# Reading an antibody interface with TatB, swap by swap

The target is the preprotein translocase subunit TatB from Bacillota, possibly just one domain of it: MVDARGCSCPEPVIMIKKALSSKESRYEMMVDSKNALENVTRFVKGEGYDVVVTEENGEYKLVITK

The starting binder is an antibody Fv: VH: EVQLVQSGAEVKKPGSSVKVSCKASGGSSRYYGVSWVRQAPGQGLEWMGAIMPDFGKTNYAQKFQGRVTITADESTSTAYMELSSLRSEDTAVYYCARLNILSFALEYWGQGTLVTVSS VL: NFMLTQPHSVSESPGKTVTISCTRSSGSIGDEEVQWYQQRPGSAPTTVIYEDDKRPSGVPDRFSGSIDSSSNSASLTISGLKTEDEADYYCQSLDLSSLTVIFGGGTKLTVL

Predicted complex (target, then binder):
């Protein structure tokens, strides 16, 4: 679980980029802004992952899978 | 095609300030910051600082902390670098470059702005 | 912050291959991605390698980048050297702890 709530650009993308170096098949991440959601989604899709997003109360949970 | 066009050369006296502009065209700025890099005559590249996209935070090299201010105006797609308390050793070509926030690569560079500081 | 060390100058003949090294002083070269810039005299730098080994559109495939964990270094390799490759070359990486861009000192390539 990568928790990037309260983080601003560029920290959420850096955090998930570091996590992906583990080469696992599934990651979970939390962000609390649409900008962070969009930046992370673009990055992980560009790295060949799929992403499913759940939104609740202005927070976003990303499930990132290959 | 992304282009970065900088303001023209300036001659400044010691103790004054300079503000260089960097206008971007031909692409979205949404996922890119702007970095400022200078190069004194015959010397290498020296990073000064950057501003992140979407009114993000600024980061400055320690050497310039307190003297440099980097700002952006999204409505005009223009970034600015202001350097205060100028000295002769600040004579350099100042470049802006588009910063990729994923790799911190400087993907596109402006043409450079010569700032000469002389008494 | 760490330092990136490059040789001051390198030279090689047209048609040959040259390798420019970029050695990181502390921490691992593999921690952050490495970029390479070419600067011809009187011109702004241009990117020839980003993210360790990727080429921007328009950069010939005779330019390649690599990482060597054992020597803690990145390398720019230029094969089939042409006189137009004569330039200064800079490596660059990120110091994540301070969010600081770090440049190498630069290498002057002469094609003789």
């Amino acid at each position: 679980m990568v928790d990037a709530r309260g983080c601003s650009c560029p920290e959420p993308v850096i955090m998930i980029k570091k996590a992906l170096s583990s080469k696992e098949s599934r990651y979970e991440m939390m962000v609390d802004s649409k900008n962070a959601l969009e930046n992370v989604t673009r990055f992980v899709k560009g790295e060949g992952y799929d992403v499913v997003v759940t939104e609740e109360n202005g927070e976003y949970k990303l499930v990132i899978t290959k | 095609e992304v282009q970065l066009v900088q303001s023209g050369a300036e001659v400044k006296k010691p103790g004054s300030s300079v503000k260089v502009s960097c206008k971007a065209s031909g692409g979205s700025s949404r996922y890119y910051g702007v970095s400022w890099v200078r190069q004194a005559p015959g010397q290498g590249l020296e990073w000064m600082g950057a501003i992140m996209p979407d009114f993000g935070k600024t980061n400055y090299a320690q050497k310039f902390q307190g003297r440099v201010t980097i700002t952006a105006d999204e409505s005009t797609s223009t970034a600015y670098m202001e350097l205060s308390s100028l000295r002769s050793e600040d004579t350099a070509v100042y470049y802006c470059a588009r910063l990729n926030i994923l790799s911190f690569a400087l993907e596109y560079w402006g043409q450079g702005t010569l700032v000469t500081v002389s008494s | 912050n760490f330092m990136l060390t490059q040789p001051h100058s390198v030279s090689e003949s047209p048609g040959k291959t040259v390798t420019i090294s970029c050695t990181r002083s502390s921490g691992s070269i593999g921690d952050e991605e490495v970029q390479w810039y070419q600067q011809r005299p009187g011109s702004a730098p241009t990117t020839v390698i980003y993210e360790d080994d990727k080429r921007p559109s328009g950069v010939p495939d005779r330019f390649s980048g690599s990482i060597d964990s054992s020597s803690n270094s990145a390398s720019l390799t230029i094969s089939g050297l042409k006189t137009e490759d004569e330039a200064d070359y800079y490596c660059q990486s990120l110091d994540l702890s301070s969010l600081t861009v770090i440049f190498g000192g630069g290498t002057k390539l002469t094609v003789l």

The site on TatB comprises a loop (Ser8, Cys9, Pro10) and a helical surface. That surface mixes hydrophobic residues (Val13, Ile14, Met15, Phe43) with basic ones (Lys17, Lys18, Arg42), acidic Glu11 and polar Asn39.

Every structure here, like every gain, loss or tie, is computed rather than measured. Binder residues carry a VH or VL label and are numbered sequentially along each chain; unlabeled residues belong to TatB. Each candidate is built on, and compared with, the best design so far, called the reference.

## VH Val34 to Thr, VL Glu32 to Gln and VL Glu33 to Asp

These swaps fall in CDR-H1 and CDR-L1 of the starting design, which has no reliable pose from which to read contacts. The candidate ranks higher and becomes the reference.

VL Asp33 forms salt bridges with Lys17 and Lys18, VL Gln32 grazes Ile14 and Lys18, and VH Thr34 makes no lasting contact. Charge pairing plausibly helps, but no single swap can take the credit.

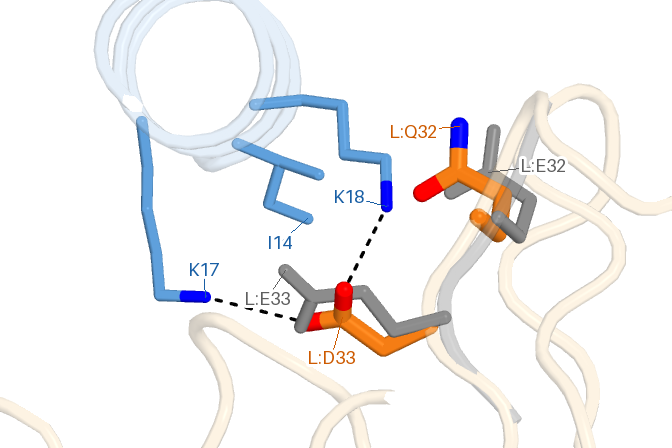
VL Glu33 to Asp and Glu32 to Gln near Ile14, Lys17 and Lys18, with the old binder laid onto the new pose (old side chains gray, new orange, target blue). Only one of the repeated predictions is pictured each time, with dashes for its possible hydrogen bonds; only those that persist from model to model count as bonds in the text.

## VH Ile101 to Val

In CDR-H3, VH Ile101 only brushes Pro10 and Ile14. Trimming it to valine is predicted to strengthen binding, and the swap is kept.

The valine rests against Pro10, and VH Phe55 now packs against Pro10 and Asn39. Meanwhile VH Lys57 loses its hydrogen bond to the Cys9 backbone, and VH Leu102 leaves Val13. The smaller side chain may let the loops settle around the proline ring.

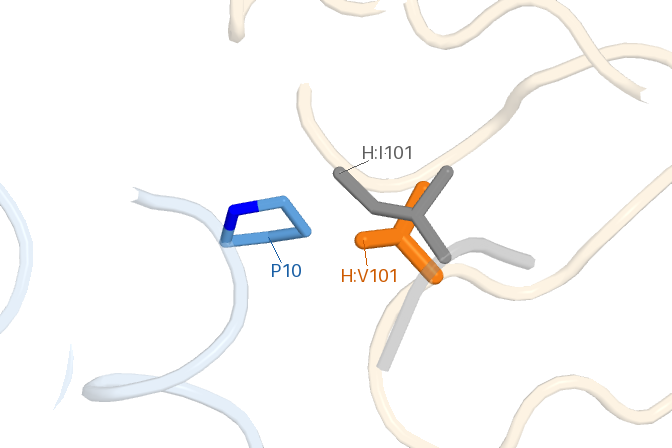
VH Ile101 to Val beside Pro10.

## VH Arg30 to Ile

VH Arg30, in CDR-H1, lies against Arg42 despite their shared positive charge. With isoleucine, the candidate ranks far lower and is dropped. No dependable pose emerges, so contacts cannot explain why removing an apparent repulsion costs so much in this background.

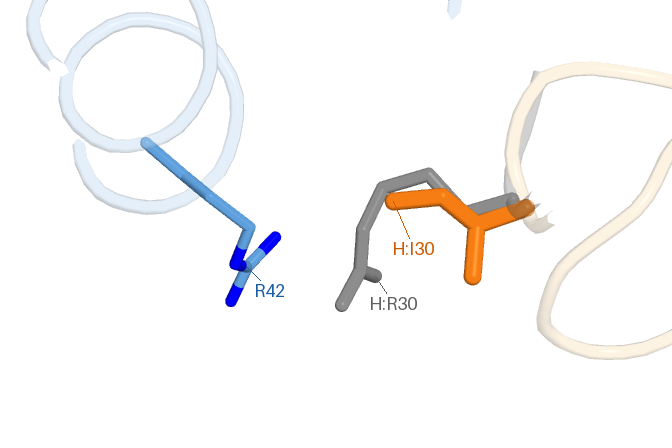
VH Arg30 to Ile near Arg42, laid onto the reference pose.

## VL Gly30 to Asp

VL Gly30, in CDR-L1, makes glancing contact with Lys18. The calculation strongly disfavors aspartate here.

The new acid finds no steady partner, and the pose moves. VH Arg30 leaves Arg42 for a salt bridge with Glu38, which VH Tyr31 also engages, while VH Phe55 comes off Pro10. The new contacts apparently do not repay the lost packing.

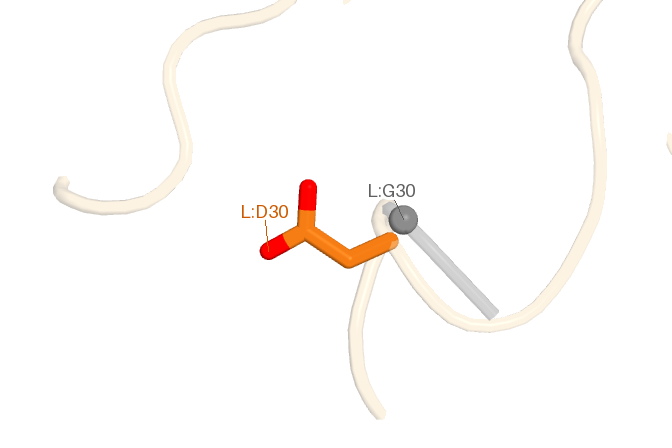
VL Gly30 to Asp, with the old binder on the new pose and no target residue close enough to draw.

## VL Ser97 to Tyr

VL Ser97, in CDR-L3, just reaches Glu11. Predicted binding is much weaker with tyrosine.

The ring lies against Lys18 in a shifted pose that adds contacts with Arg42, Asn35 and Val13. However, VH Phe55 and VH Val101 both lose Pro10, and the former also loses Asn39. The added bulk seems to pull the binder away from more valuable packing.

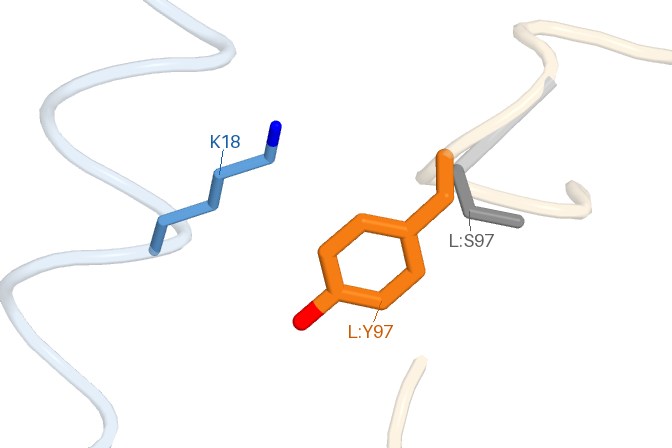
VL Ser97 to Tyr near Lys18, with the old binder on the new pose.

## VL Asp33 to Glu

This swap restores the original residue where VL Asp33 pairs with Lys17 and Lys18. The candidate is far inferior by the score and cannot be placed reliably. Since the charge is unchanged, glutamate's extra methylene probably puts the carboxylate in a poorer position.

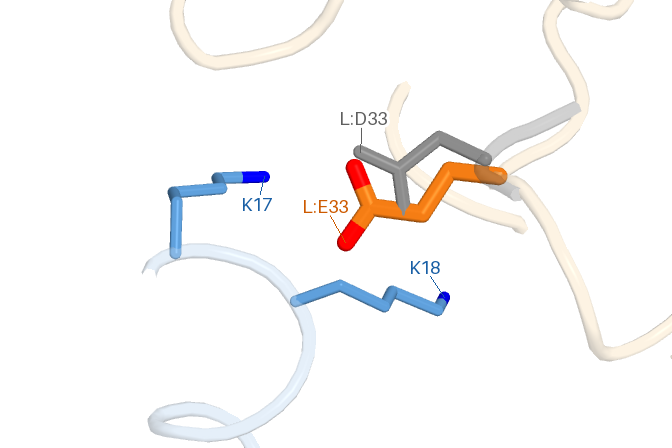
VL Asp33 to Glu near Lys17 and Lys18, on the reference pose.

## VH Arg30 to Gln

Neutral, polar glutamine replaces the VH arginine that lies against Arg42. The swap is predicted to weaken binding sharply. The pose becomes uncertain, leaving no contacts to suggest a cause.

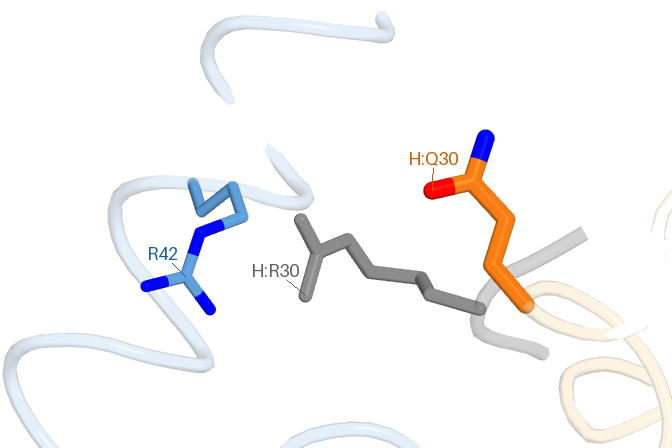
VH Arg30 to Gln near Arg42, on the reference pose.

## VH Phe55 to Gln and VH Leu102 to Glu

VH Phe55 (CDR-H2) covers Pro10 and Asn39, while VH Leu102 (CDR-H3) sits against Lys17 and Phe43. The pair ranks far lower, with no trustworthy pose. Polar groups likely substitute poorly for hydrophobic packing, even with a lysine nearby, though the two effects cannot be separated.

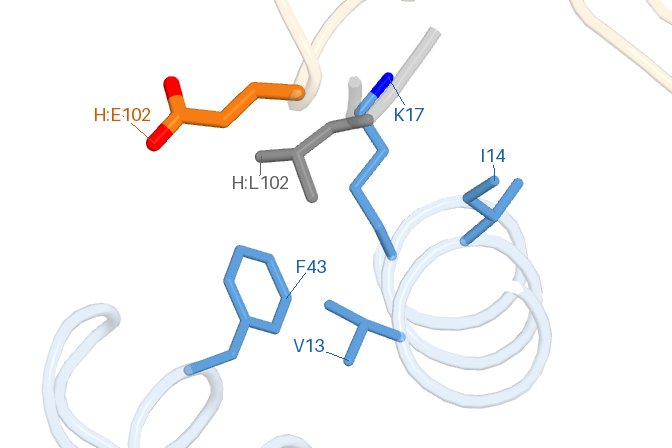
VH Leu102 to Glu among Val13, Ile14, Lys17 and Phe43, on the reference pose.

## VH Phe55 to Leu

Here the ring on Pro10 and Asn39 gives way to a smaller aliphatic group. The candidate is heavily disfavored by the calculation.

Leucine keeps Pro10 but loses Asn39, and VH Val101 slips off Pro10, although VH Leu102 gains Val13. Hydrophobicity alone appears insufficient: the ring's reach and flat face probably matter.

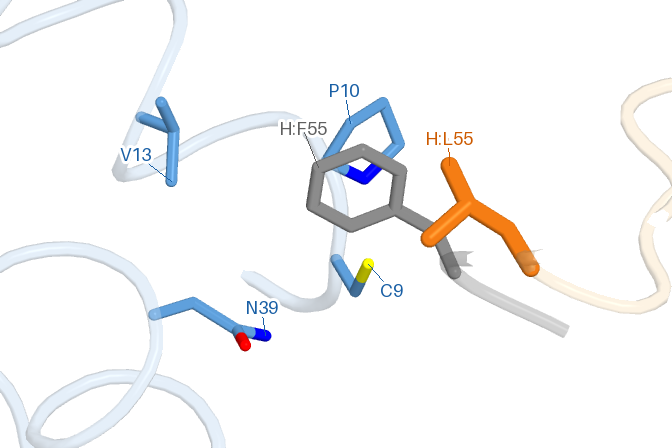
VH Phe55 to Leu with Cys9, Pro10, Val13 and Asn39.

## VH Arg30 to Glu

This swap reverses the charge of the VH residue facing Arg42. Predicted binding is far weaker. A salt bridge looks possible on paper, but no reliable pose supports one or explains the loss.

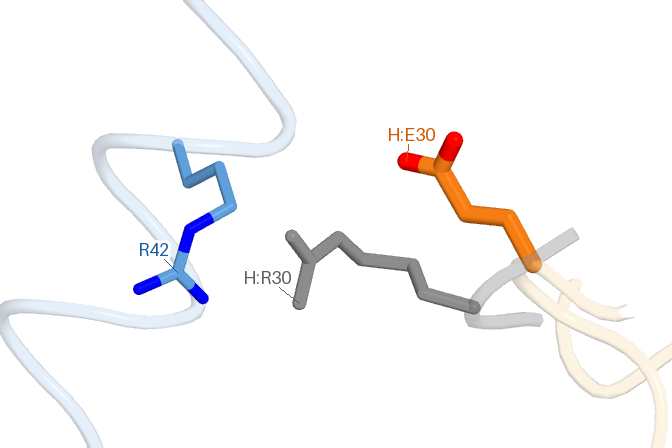
VH Arg30 to Glu near Arg42, on the reference pose.

## VH Tyr32 to Asp

VH Tyr32, in CDR-H1, has no persistent contact with TatB. Aspartate is favored by the calculation and enters the reference. It makes no steady contact either, so any explanation, such as altered loop shape or long-range attraction to the site's basic residues, is conjecture.

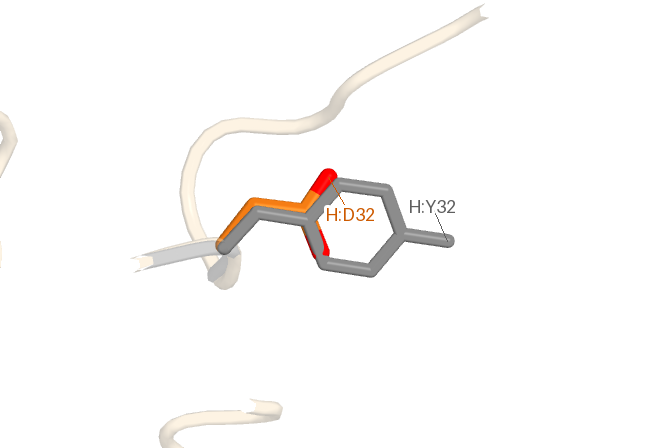
VH Tyr32 to Asp, with no target residue close enough to draw.

## VH Arg30 to Ile and VL Val101 to Ile

VH Arg30 still lies against Arg42, while VL Val101, in CDR-L3, has no stable target contact. The candidate ranks about level, so the reference stands.

VH Ile30 packs against Arg42 without the charge conflict, and VL Ile101 stays off the target. The same VH swap was very costly earlier. VH Asp32 may be what makes it tolerable now, though the VL swap could contribute.

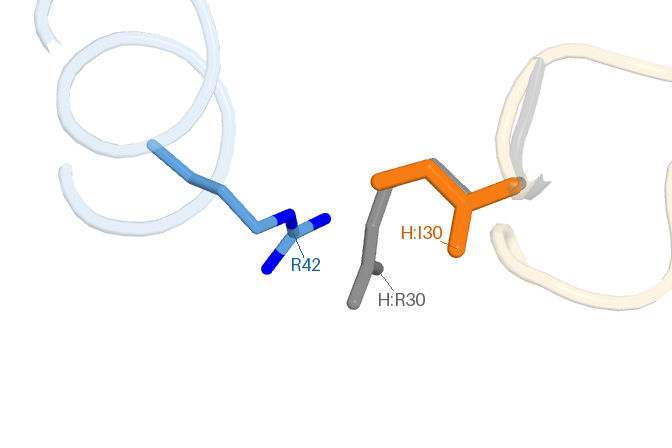
VH Arg30 to Ile beside Arg42.

## VH Arg30 to Ile and VH Asp54 to Gly

The swap facing Arg42 now comes with one at VH Asp54, a CDR-H2 residue without a steady target partner. This candidate is superior by the score, and both swaps carry forward.

VH Ile30 again rests on Arg42, and VH Gly54 makes no lasting contact. Glycine might ease the backbone next to VH Phe55, but it is never tested alone.

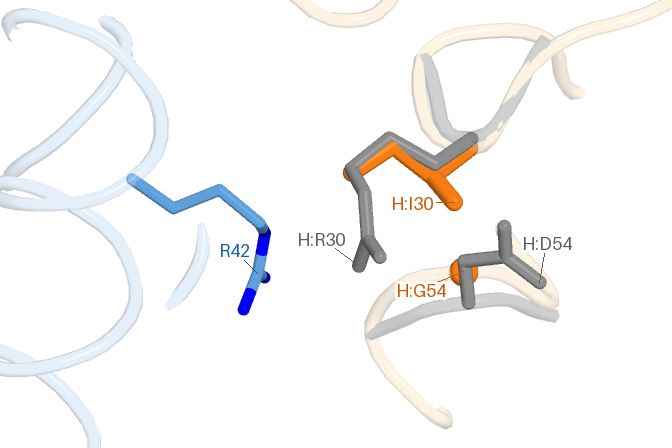
VH Arg30 to Ile and VH Asp54 to Gly, with Arg42.

## VH Phe55 to His and VL Gly30 to Trp

VH Phe55 lies on Pro10 and Asn39, and VL Gly30 skims Lys18. Together the swaps are predicted to weaken binding greatly, and the pose is unresolved. Histidine may be too small or polar, tryptophan too bulky, or both.

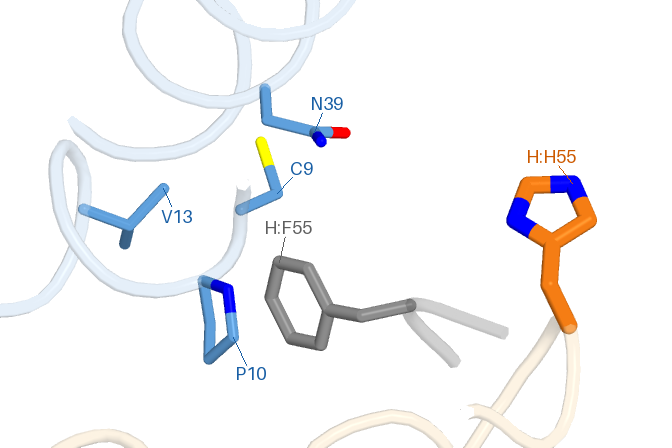
VH Phe55 to His near Cys9, Pro10, Val13 and Asn39, on the reference pose.

## VH Phe55 to Leu and VL Asp31 to Ser

The ring on Pro10 and Asn39 is replaced along with VL Asp31, a CDR-L1 residue that lightly touches Lys18. The result ranks far below the reference.

VH Leu55 contacts Cys9 and Pro10 but misses Asn39, while VL Ser31 still grazes Lys18. VH Tyr31 loses Phe43, and VH Leu102 gains Val13. Leucine's earlier result on its own makes it the likelier cause.

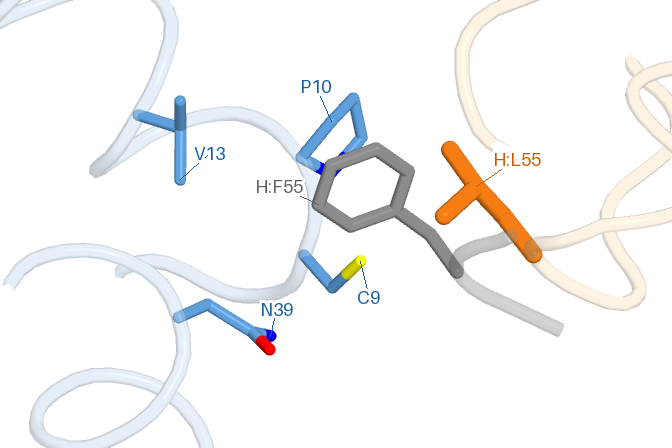
VH Phe55 to Leu among Cys9, Pro10, Val13 and Asn39.

## VH Val101 to Leu and VL Leu99 to Phe

VH Val101 and VL Leu99 (CDR-L3) both press against Pro10. Enlarging them together is strongly disfavored by the calculation, and no convincing pose remains. Crowding around the proline is plausible, and would fit the earlier preference for valine over isoleucine.

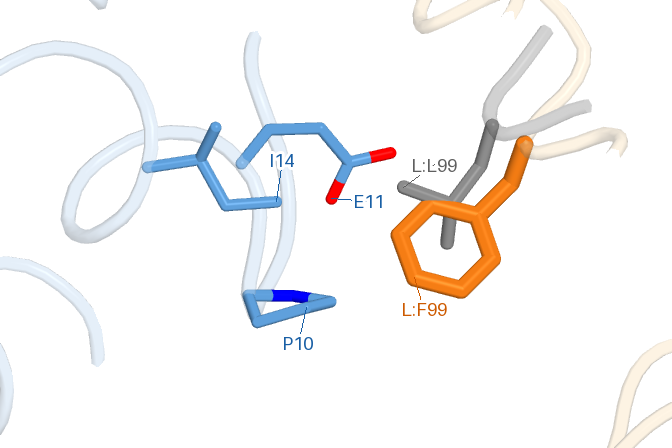
VL Leu99 to Phe near Pro10, Glu11 and Ile14.

## VL Leu96 to Asp

VL Leu96, in CDR-L3, spans Glu11, Ile14 and Met15. With aspartate, predicted binding is much weaker.

Of these partners it keeps only Glu11, putting negative charges close together, and VL Leu94 also loses Ile14. Repulsion and lost hydrophobic cover probably both contribute.

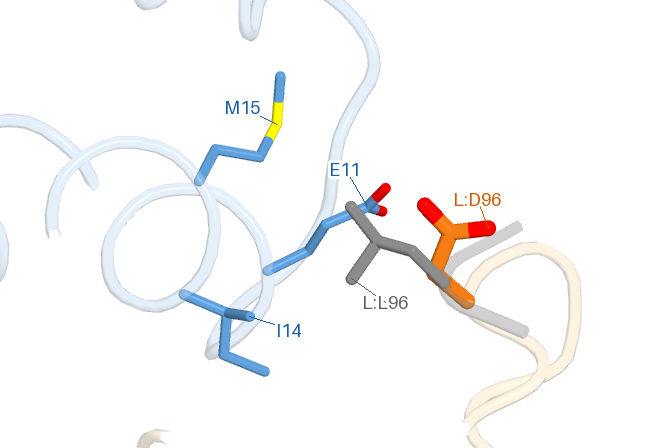
VL Leu96 to Asp with Glu11, Ile14 and Met15.

## VH Leu102 to Tyr

VH Leu102 nestles against Lys17 and Phe43. The tyrosine candidate ranks far lower.

Tyrosine keeps both partners and adds Val13, while VH Phe55 gains Cys9. Yet VH Tyr31 loses Phe43 and VH Val101 loses Pro10, suggesting that the larger ring gains contact at its neighbors' expense.

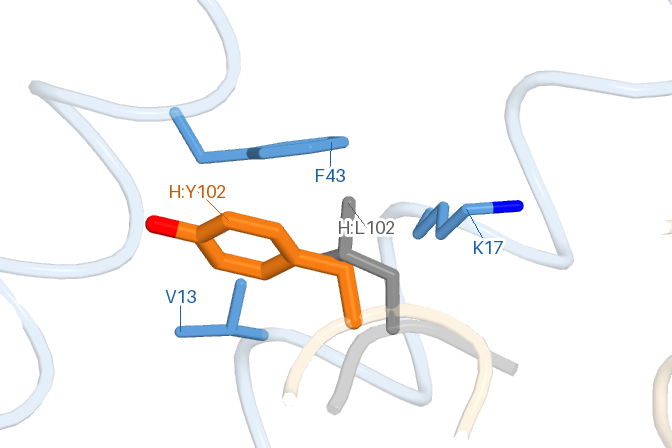
VH Leu102 to Tyr with Val13, Lys17 and Phe43.

## The final design

The overall best is the candidate that adds VH Arg30 to Ile and Asp54 to Gly. It also carries VH Tyr32 to Asp, Val34 to Thr and Ile101 to Val, plus VL Glu32 to Gln and Glu33 to Asp. It ranks far above the start and has a confidently predicted interface.

Its sequence is: VH: EVQLVQSGAEVKKPGSSVKVSCKASGGSSIYDGTSWVRQAPGQGLEWMGAIMPGFGKTNYAQKFQGRVTITADESTSTAYMELSSLRSEDTAVYYCARLNVLSFALEYWGQGTLVTVSS VL: NFMLTQPHSVSESPGKTVTISCTRSSGSIGDQDVQWYQQRPGSAPTTVIYEDDKRPSGVPDRFSGSIDSSSNSASLTISGLKTEDEADYYCQSLDLSSLTVIFGGGTKLTVL

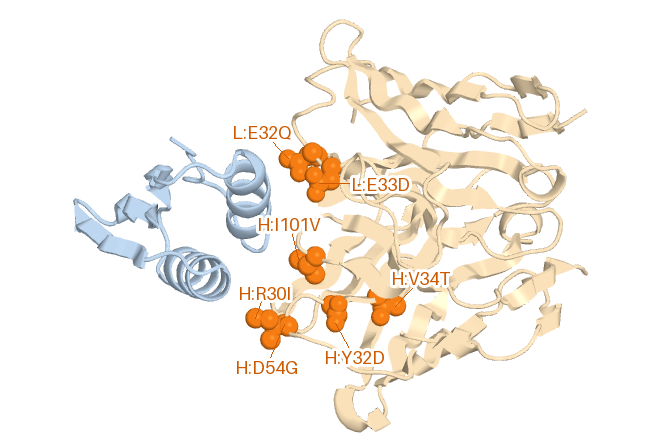
The whole final complex, with TatB pale blue, the binder pale orange and side chains that differ from the start as orange spheres.

## What TatB wants from a binder

The predictions favor closely fitted packing around Pro10: aromatic VH Phe55, which also reaches Asn39, small VH Val101 and aliphatic VL Leu99. On the helical surface they favor hydrophobic cover. VL Leu94, VL Leu96 and VH Phe104 meet Ile14, while VH Tyr31 and VH Leu102 meet Phe43.

Acids suit the lysines. VL Asp33 pairs with both and is much preferred to glutamate, while VL Glu51 pairs with Lys17 and VL Asp52 with Lys18. Opposite Arg42, context matters: VH Ile30 is favored only in the design that also has VH Asp32 and VH Gly54.

The calculations argue against replacing VH Phe55, putting an acid at VL 30 or VL 96, and adding a bulky tyrosine at VL 97 or VH 102. Be wary of new contacts that come at the cost of packing on Pro10.